Target, a flavin reductase like domain-containing protein from the Terrabacteria group: MDLTAFFTMSYGLYVVSSEADGLKAGCIINTATQVTAEPPRMMVAVHKDNVTADVIARAGKFAVTAIDKTADMPYIGNFGFRSSNTFDKFEKYGEERTGNGCPYSPQHICAVFSCDLIETVDVGTHYLFIGDVVEAERVSDEEPLTYSYYHSTLKGKTPPKASSYQA

Starting binder, a nanobody (VHH): EVQLVESGGGLVQPGGSLTLSCAASGFTFSEYDMAWYRQAPGKKRELVAGIFEGGDTDYDDSVKGRFTISRDNAKNSVYLQMNSLRAEDTAVYYCARDPDIFPSDNAFVWGQGTLVTVSS

In silico complex, binder last:
């Protein structure tokens, strides 16, 4: 199997978030996509060991925010490294609520989606959460942050100097 | 087999310093974010510091200015320099391969842990 083939896939960068029983949770994912247009439905893949997965399942709802290119590594780390069990990820960058009651962080995003959970699919290491999109809003004109840009530019994975030409 | 092996824990007086090391094997180390977590008795495991594959870092507020995370991709190793240690830093420290945002096989991989005890 040629694992480099997976690098041809295109992804955005998102925060998926929810709240159940007073616990707010969120995490960074690249595995969010619209799956149907009518009705509009989205899916997100969340690792089973991430507390966000448990929170989504209990809440029956989730929000997805599309991260834009104004985000920096501290912003991404806030939603990527820390456990929502022990740290309020929304304190530093703010908290707003979707119409279906999910928390989301309003900074460095270009779109907000709110979803009612309709199906959970166990795919081994992750759950796929499928939701009816009940709200969708563009919240800025900033350019979406792609996984490719995050990986190659923001994380400092610049192509080797050899690609700019020097041996 | 993915493995993470921590070392460098021990007993130290308040105000002292320790360096923790984590040797990684069984995966392409340079492509993964790495982190140090700790677990004090009766508490949940909590993030101490993280380091992205590109070298950028993030720290829990309780350790900022005292701890430094670093990585050496040539040695497949991540380090935690701990300075100005306090009694509340007493915990088992775990090296972790953070679940990356890659959609494949990105479960947290944990080491066995190394005990740090800060007491006079």
């Amino acid at each position: 199997m040629d694992l480099t083939a997976f690098f041809t896939m295109s992804y955005g960068l998102y925060v998926v978030s929810s709240e159940a029983d007073g616990l707010k949770a969120g995490c960074i994912i690249n595995t969010a996509t619209q799956v149907t247009a009518e009705p509009p439905r989205m899916m997100v893949a969340v690792h089973k060991d991430n507390v966000t997965a448990d929170v989504i399942a209990r809440a029956g709802k989730f929000a997805v925010t599309a991260i834009d290119k104004t985000a920096d590594m501290p912003y991404i780390g806030n939603f990527g490294f820390r456990s929502s069990n022990t740290f309020d990820k929304f304190e530093k960058y703010g908290e707003e609520r979707t119409g279906n009651g999910c928390p989301y962080s309003p900074q460095h995003i270009c779109a907000v989606f709110s979803c009612d959970l309709i199906e959970t699919v166990d795919v081994g290491t992750h759950y796929l959460f499928i939701g009816d999109v009940v709200e969708a809003e563009r919240v800025s004109d900033e350019e979406p942050l792609t996984y490719s840009y995050y990986h190659s530019t923001l994380k400092g994975k610049t192509p080797p100097k050899a690609s700019s030409y020097q041996a | 087999e993915v493995q993470l092996v921590e070392s460098g824990g021990g007993l130290v007086q308040p105000g002292g310093s320790l360096t923790l090391s984590c040797a990684a094997s069984g995966f392409t180390f340079s492509e993964y974010d790495m982190a140090w977590y700790r677990q004090a008795p009766g508490k949940k495991r909590e993030l101490v510091a993280g380091i992205f594959e590109g070298g950028d870092t993030d720290y829990d507020d309780s350790v900022k200015g005292r701890f430094t995370i670093s990585r050496d991709n040539a040695k497949n190793s991540v380090y935690l320099q701990m300075n100005s240690l306090r009694a509340e830093d007493t915990a088992v420290y775990y090296c972790a391969r953070d679940p990356d945002i890659f959609p494949s096989d990105n479960a947290f991989v944990w080491g066995q842990g190394t005990l740090v005890t800060v007491s006079s």

The target site includes a hydrophobic patch (Leu13, Ile28, Ile76, Tyr150), a helical stretch bearing Gly80 and Phe81, a polar region (Asn50, Thr52, Ser84, Lys89) and a loop carrying Lys155 and Lys157.

Structures and outcomes alike come from computation, with nothing measured in a lab. Numbering is sequential along each chain and follows no antibody scheme. Each step mutates the binder and is compared with the working design, the best so far.

## Step 1: D56Y/F102I

What happens with D56Y in CDR2 and F102I in CDR3?

Prediction: Computed affinity is about the same, so the starting sequence remains the working design. One loop gains an aromatic ring and the other loses one. Neither the start nor this variant can be placed reliably on the target, so no contacts can be assigned.

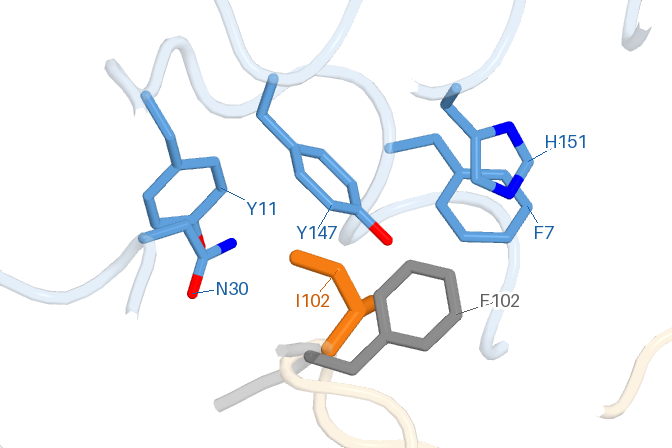
F102I, with the old side chain in gray, the new one in orange, and target residues including Asn30, Tyr147 and His151 in blue. Only one of the repeated predictions is pictured each time, with dashes for its possible hydrogen bonds; a bond that most other predictions lack is treated as absent in the text.

## Step 2: N106L

How does N106L in CDR3 fare?

Prediction: It is computed to be roughly neutral and is not kept. Leucine replaces a hydrogen-bonding amide with a hydrocarbon of similar size, and the binder's placement stays uncertain.

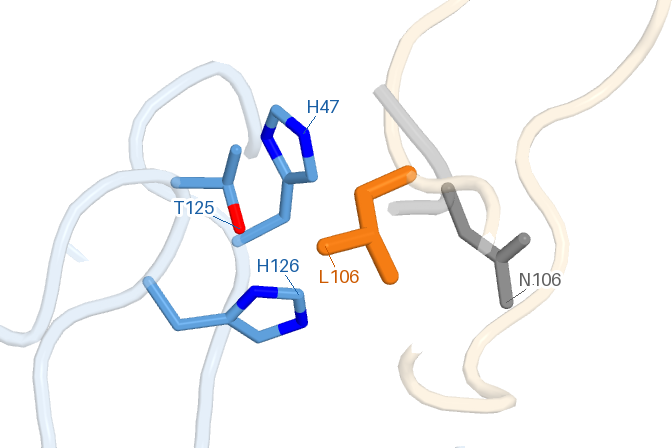
N106L with target His47, Thr125 and His126.

## Step 3: D33L

What does D33L do in CDR1?

Prediction: The variant is predicted to bind worse and is dropped. The lost negative charge may matter, but there is no dependable model of the complex here to identify a partner for it.

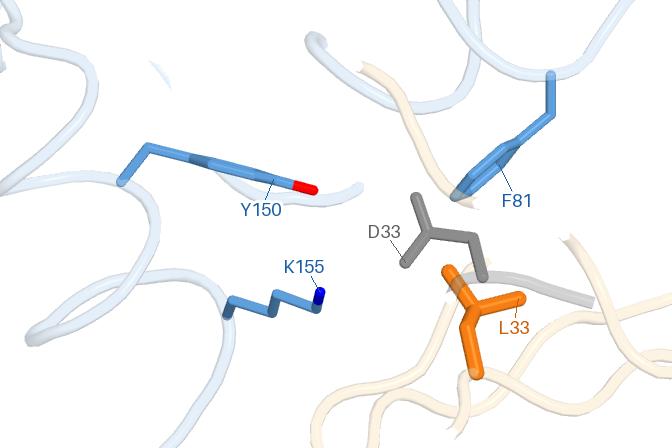
D33L with target Phe81, Tyr150 and Lys155.

## Step 4: F52Y/G54D

How does CDR2 respond to F52Y/G54D?

Prediction: The pair is expected to hurt and is set aside. It adds a hydroxyl to the ring at 52 and replaces a flexible glycine with an acid. With the binding geometry unresolved, neither change can be singled out.

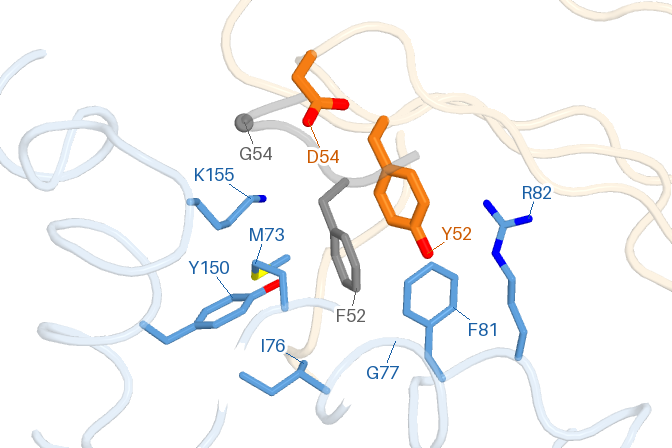
F52Y/G54D with target residues including Met73, Ile76, Phe81 and Lys155.

## Step 5: F52I

What about F52I alone?

Prediction: Computed affinity decreases, so binder Phe52 stays. Isoleucine is also hydrophobic, which suggests that the ring's size or flat shape matters, though there are no trustworthy contacts to confirm this.

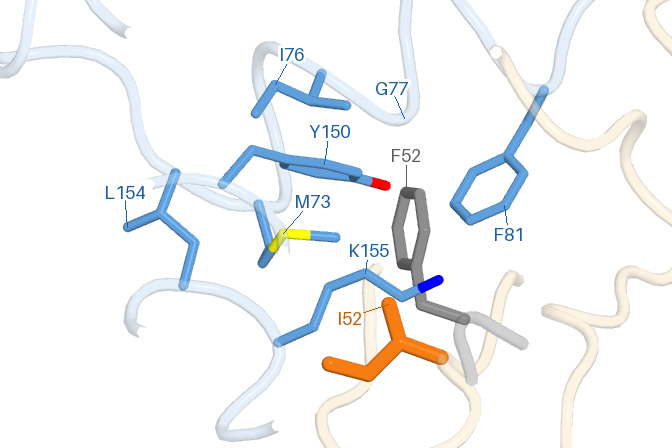
F52I with target residues including Met73, Ile76, Phe81 and Tyr150.

## Step 6: I51L

What follows from I51L in CDR2?

Prediction: The variant is predicted to bind about as well and is not adopted. Moving a methyl branch preserves size and hydrophobicity, and the binder still has no settled position.

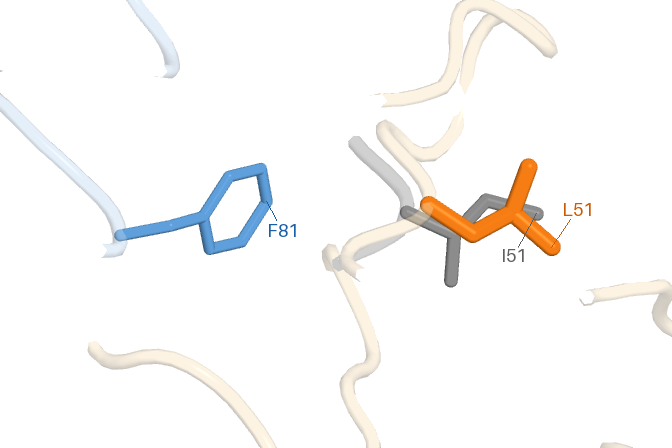
I51L with target Phe81.

## Step 7: D58Q/P103T

How do D58Q in CDR2 and P103T in CDR3 fare together?

Prediction: Little change in affinity is expected, and neither is kept. One removes a charge and the other frees the backbone from a proline ring. The complex remains poorly defined, and opposing effects cannot be ruled out.

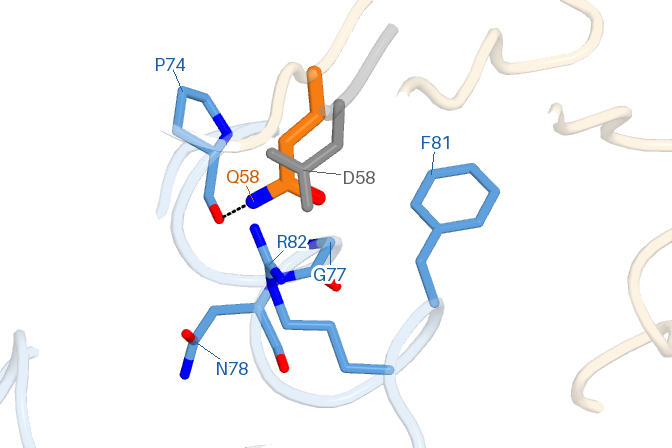
D58Q with target residues including Gly77, Phe81 and Arg82.

## Step 8: P99T

What does P99T do in CDR3?

Prediction: It is expected to enhance affinity and enters the working design. The binder now takes a well-defined position, yet its Thr99 makes no consistent contact with the target. The effect is probably indirect: proline restricts backbone angles and lacks an amide hydrogen, so threonine may let the loop adopt a shape that suits the site.

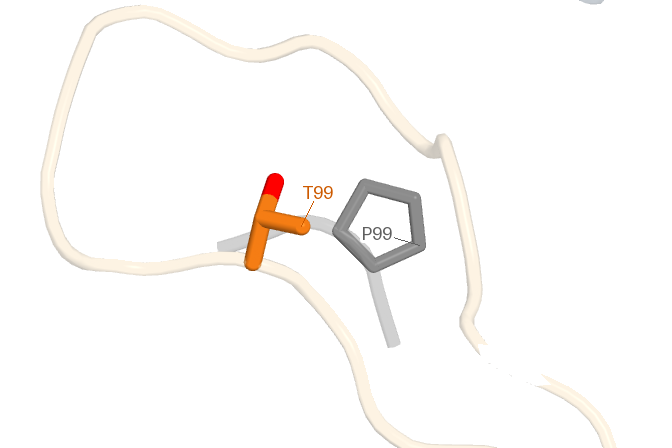
P99T, with the earlier binder overlaid on the new pose and no target residue near enough to draw.

## Step 9: E53S/D56Y

What is the effect of E53S/D56Y in CDR2?

Prediction: The pair is computed to be unfavorable and is discarded. In the working design, binder Glu53 forms salt bridges with target Lys155 and Lys157, while binder Asp56 rests against target Met73. With both acids replaced, the placement becomes uncertain again. Either mutation, or their combination, could be responsible.

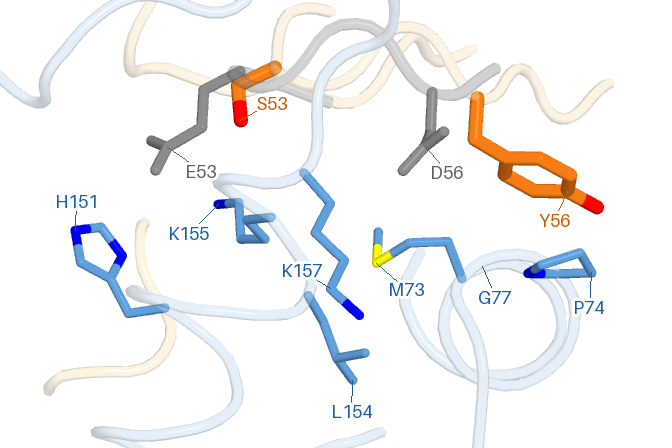
E53S/D56Y with target residues including Met73, Lys155 and Lys157.

## Step 10: G54N

How does G54N in CDR2 compare?

Prediction: The variant is predicted to bind worse, so binder Gly54 stays. Glycine only grazes target Lys155, whereas asparagine lies against it and hydrogen-bonds to the backbone of target Leu154. These added contacts do not explain the result. The loop may need backbone angles that glycine reaches most easily.

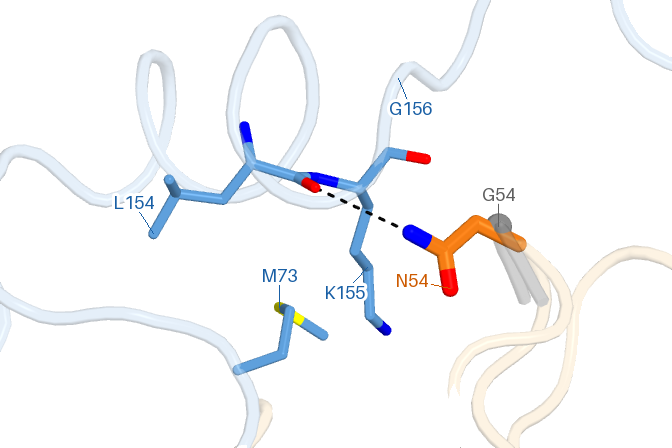
G54N with target Met73, Leu154, Lys155 and Gly156.

## Step 11: D33M

What happens with D33M in CDR1?

Prediction: It is expected to reduce affinity and is not kept. Binder Asp33 touches target Phe81 and forms a salt bridge with target Lys155; with methionine, the binder has no reliable placement. Leucine and methionine both rank below aspartate here, suggesting that a hydrophobic side chain cannot stand in for the charge pair.

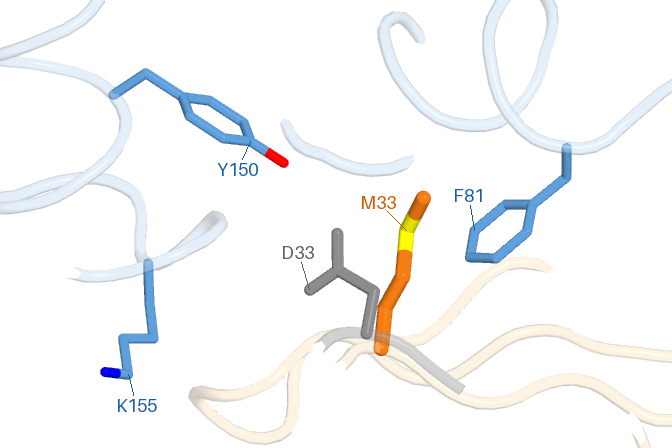
D33M with target Phe81, Tyr150 and Lys155.

## Step 12: I101F

What does I101F do in CDR3?

Prediction: Computed affinity is essentially unchanged, and the working design stands. Binder Ile101 has no stable target contact, while phenylalanine reaches target Leu13, Ile28, Ile76 and Tyr150. Elsewhere, binder Glu46 loses touch with target Thr86. The ring suits this hydrophobic patch chemically, and the contacts leave the lack of benefit unexplained.

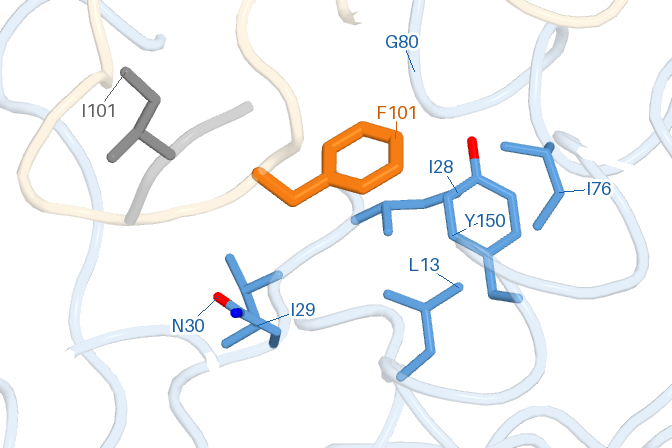
I101F, with the earlier binder overlaid on the new pose beside target residues including Leu13, Ile28, Ile76 and Tyr150.

## Step 13: I101G

What about I101G at the same position?

Prediction: The variant is predicted to bind far better and becomes the working design. Where isoleucine has no lasting contact, binder Gly101 hydrogen-bonds through its backbone to target His151.

The binder also shifts. Its Phe102 gains contacts with target Ile28, Ile29 and Asn30, while its Asp33 leaves target Phe81 and its Phe52 and Asp58 leave target Gly77. Glycine's small size and flexibility plausibly let CDR3 settle with the neighboring side chain in the hydrophobic patch.

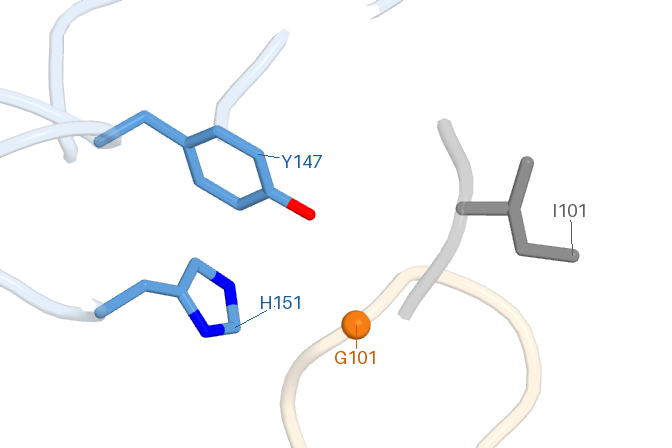
I101G, with the earlier binder overlaid on the new pose beside target Tyr147 and His151.

## Step 14: F102I

How does F102I in CDR3 fare on its own?

Prediction: It is expected to hurt and is not adopted. Both side chains contact target Leu13, Ile28, Ile29 and Tyr147, but isoleucine trades target Asn30 for Tyr150. Binder Asp33 and Asp58 regain target Phe81 and Gly77, respectively. Meanwhile, binder Asp105 loses its contact with target Cys27 and its hydrogen bond to the backbone of target Thr52, so the cost may arise partly farther along the loop.

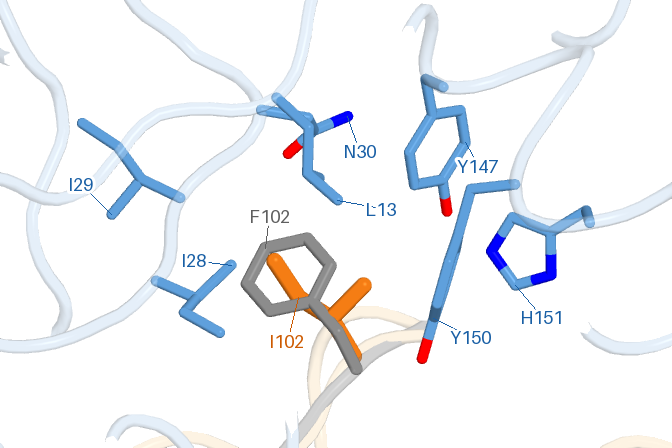
F102I with target residues including Leu13, Ile28, Asn30, Tyr147 and Tyr150.

## Step 15: F52L/D105N

What comes of pairing F52L in CDR2 with D105N in CDR3?

Prediction: Computed affinity decreases sharply, and both are dropped. Binder Phe52 sits against target Met73, Ile76, Phe81 and Lys155. Binder Asp105 hydrogen-bonds to target Thr52 and Ser84 and forms a salt bridge with target Lys89.

The variant cannot be positioned with confidence. Leucine offers less surface than the ring, and asparagine cannot form a salt bridge. Both losses are plausible causes, and this step does not separate them.

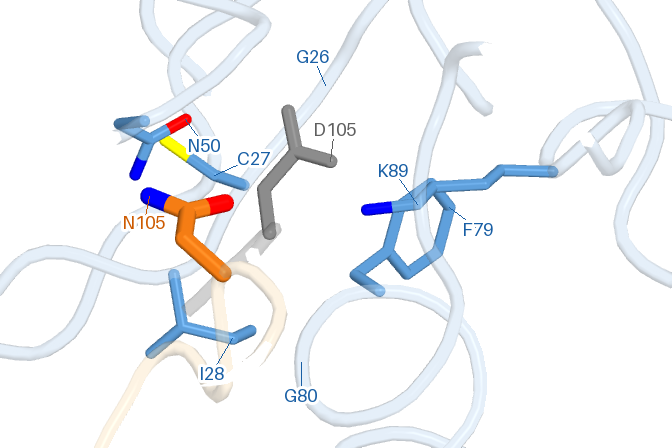
D105N, with the variant overlaid on the earlier pose beside target residues including Cys27, Asn50, Gly80 and Lys89.

## Step 16: F102I/D105E

What comes of pairing F102I with D105E in CDR3?

Prediction: The pair is computed to be favorable, and both join the working design. Binder Ile102 keeps target Leu13 and Ile28, exchanging Ile29, Asn30 and Tyr147 for Ile76 and Tyr150. Binder Glu105 retains the salt bridge to target Lys89 and the hydrogen bonds to Thr52, Gly80 and Ser84. It gains contact with target Ser83 but loses Cys27 and a backbone hydrogen bond with Val51.

Elsewhere, binder Asn106 moves from target Val51 to Asp49, binder Asp58 regains target Gly77, and binder Ala107 packs less against target Asn50.

Since F102I alone is unfavorable in the same working design, D105E accounts for the turnaround. Its extra methylene may preserve the polar network as the loop adjusts to isoleucine. Glutamate alongside Phe102 is untested.

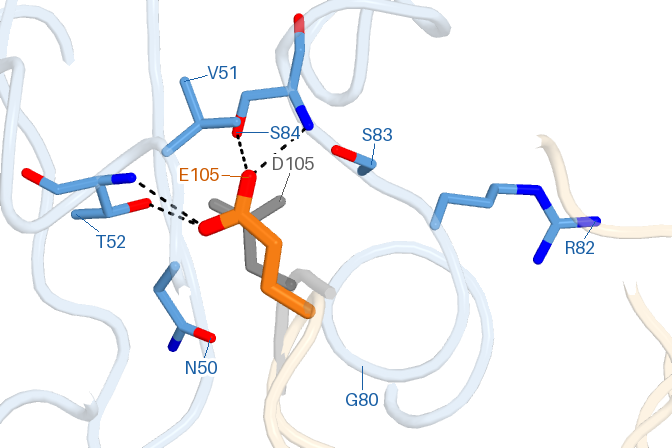
D105E with target residues including Asn50, Thr52, Ser83 and Ser84.

## Step 17: E53T

What does E53T do in CDR2?

Prediction: The variant is predicted to bind about equally well and is not kept. Binder Glu53 touches target Lys155 and Lys157, forming a salt bridge with the former; threonine contacts only Lys155 and hydrogen-bonds to it. Binder Asp100 gains a backbone hydrogen bond to target Tyr147, and binder Asn106 switches a hydrogen bond from target Asp49 to Val51. The charge at 53 appears replaceable in this setting.

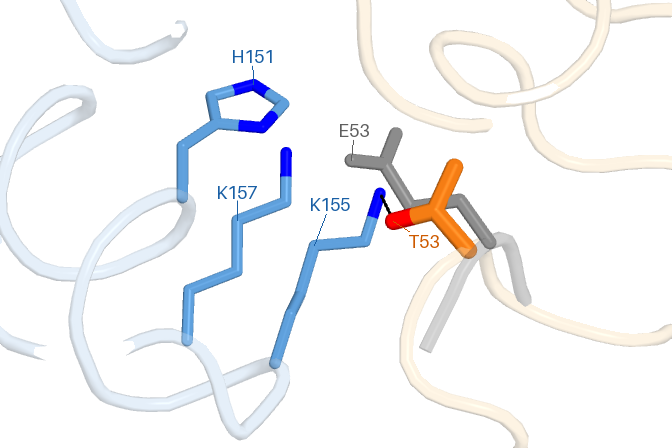
E53T with target His151, Lys155 and Lys157.

## Step 18: Y32S/G50W

How do Y32S in CDR1 and G50W in CDR2 fare together?

Prediction: They are expected to reduce affinity greatly and are discarded. Binder Tyr32 only brushes target Gln166, and serine has no regular partner. Binder Gly50 scarcely meets target Phe81, whereas tryptophan presses against Gly77, Phe81 and Arg82.

Other contacts appear, including a salt bridge from binder Asp60 to target Arg82, but binder Ala35, Lys44 and Glu46 lose target Phe81, Asn85 and Thr86, respectively. The bulky tryptophan may disturb this face of the nanobody, although losing the tyrosine could also contribute.

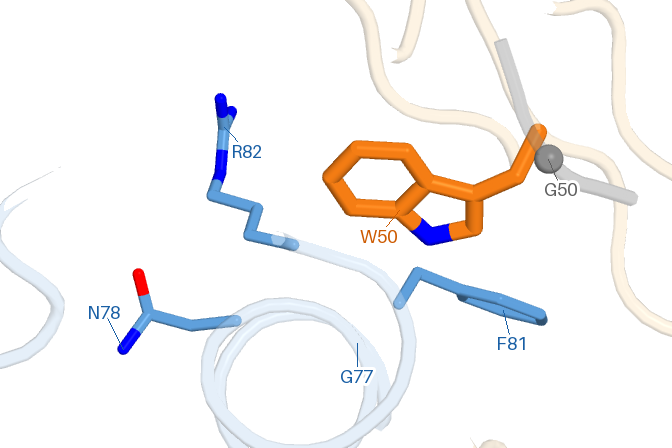
G50W with target Gly77, Asn78, Phe81 and Arg82.

## The resulting design

The best design is that of step 16. It carries P99T/I101G/F102I/D105E and is predicted to bind far better than the start, with a confidently modelled interface.

Its sequence: EVQLVESGGGLVQPGGSLTLSCAASGFTFSEYDMAWYRQAPGKKRELVAGIFEGGDTDYDDSVKGRFTISRDNAKNSVYLQMNSLRAEDTAVYYCARDTDGIPSENAFVWGQGTLVTVSS

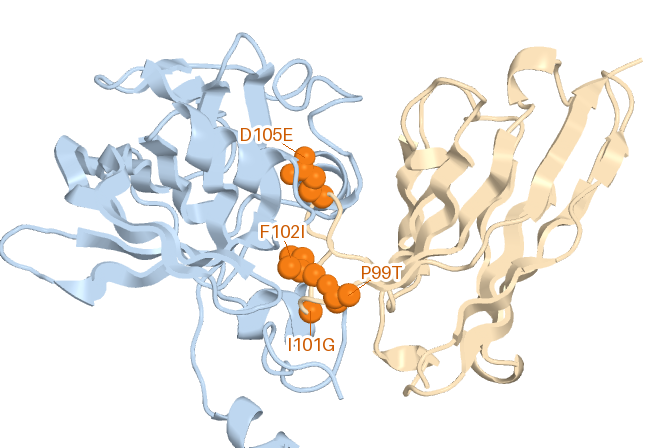
The whole complex, with the target in pale blue, the binder in pale orange and the side chains that differ from the start as orange spheres.

## What this target wants

The predictions favor a CDR3 that reaches both the hydrophobic patch and the polar region. Threonine at 99 and glycine at 101 appear to allow the necessary shape. A hydrophobic side chain at 102 meets target Leu13 and Ile28, while an acid at 105 engages target Thr52, Ser84 and Lys89. These two positions are best chosen together, since isoleucine at 102 is favored only alongside glutamate at 105. Binder Ser104, Asn106 and Ala107 add hydrogen bonds to target Asn50.

Outside CDR3, the predictions favor binder Asp33 paired with target Lys155, phenylalanine at 52 against target Met73, Ile76 and Phe81, and glycine at 54. Position 53 accepts glutamate or threonine. The binder's framework also takes part, with Tyr37 and Leu47 meeting target Phe81.

The predictions argue against hydrophobic replacements at 33, isoleucine at 52 and asparagine at 54. Neutralizing 105 and adding bulk at 50 also look risky, though that evidence comes only from paired mutations. Extra contacts are not enough reason to choose a larger side chain: at both 54 and 101, glycine gives the best predicted binding of the residues tried.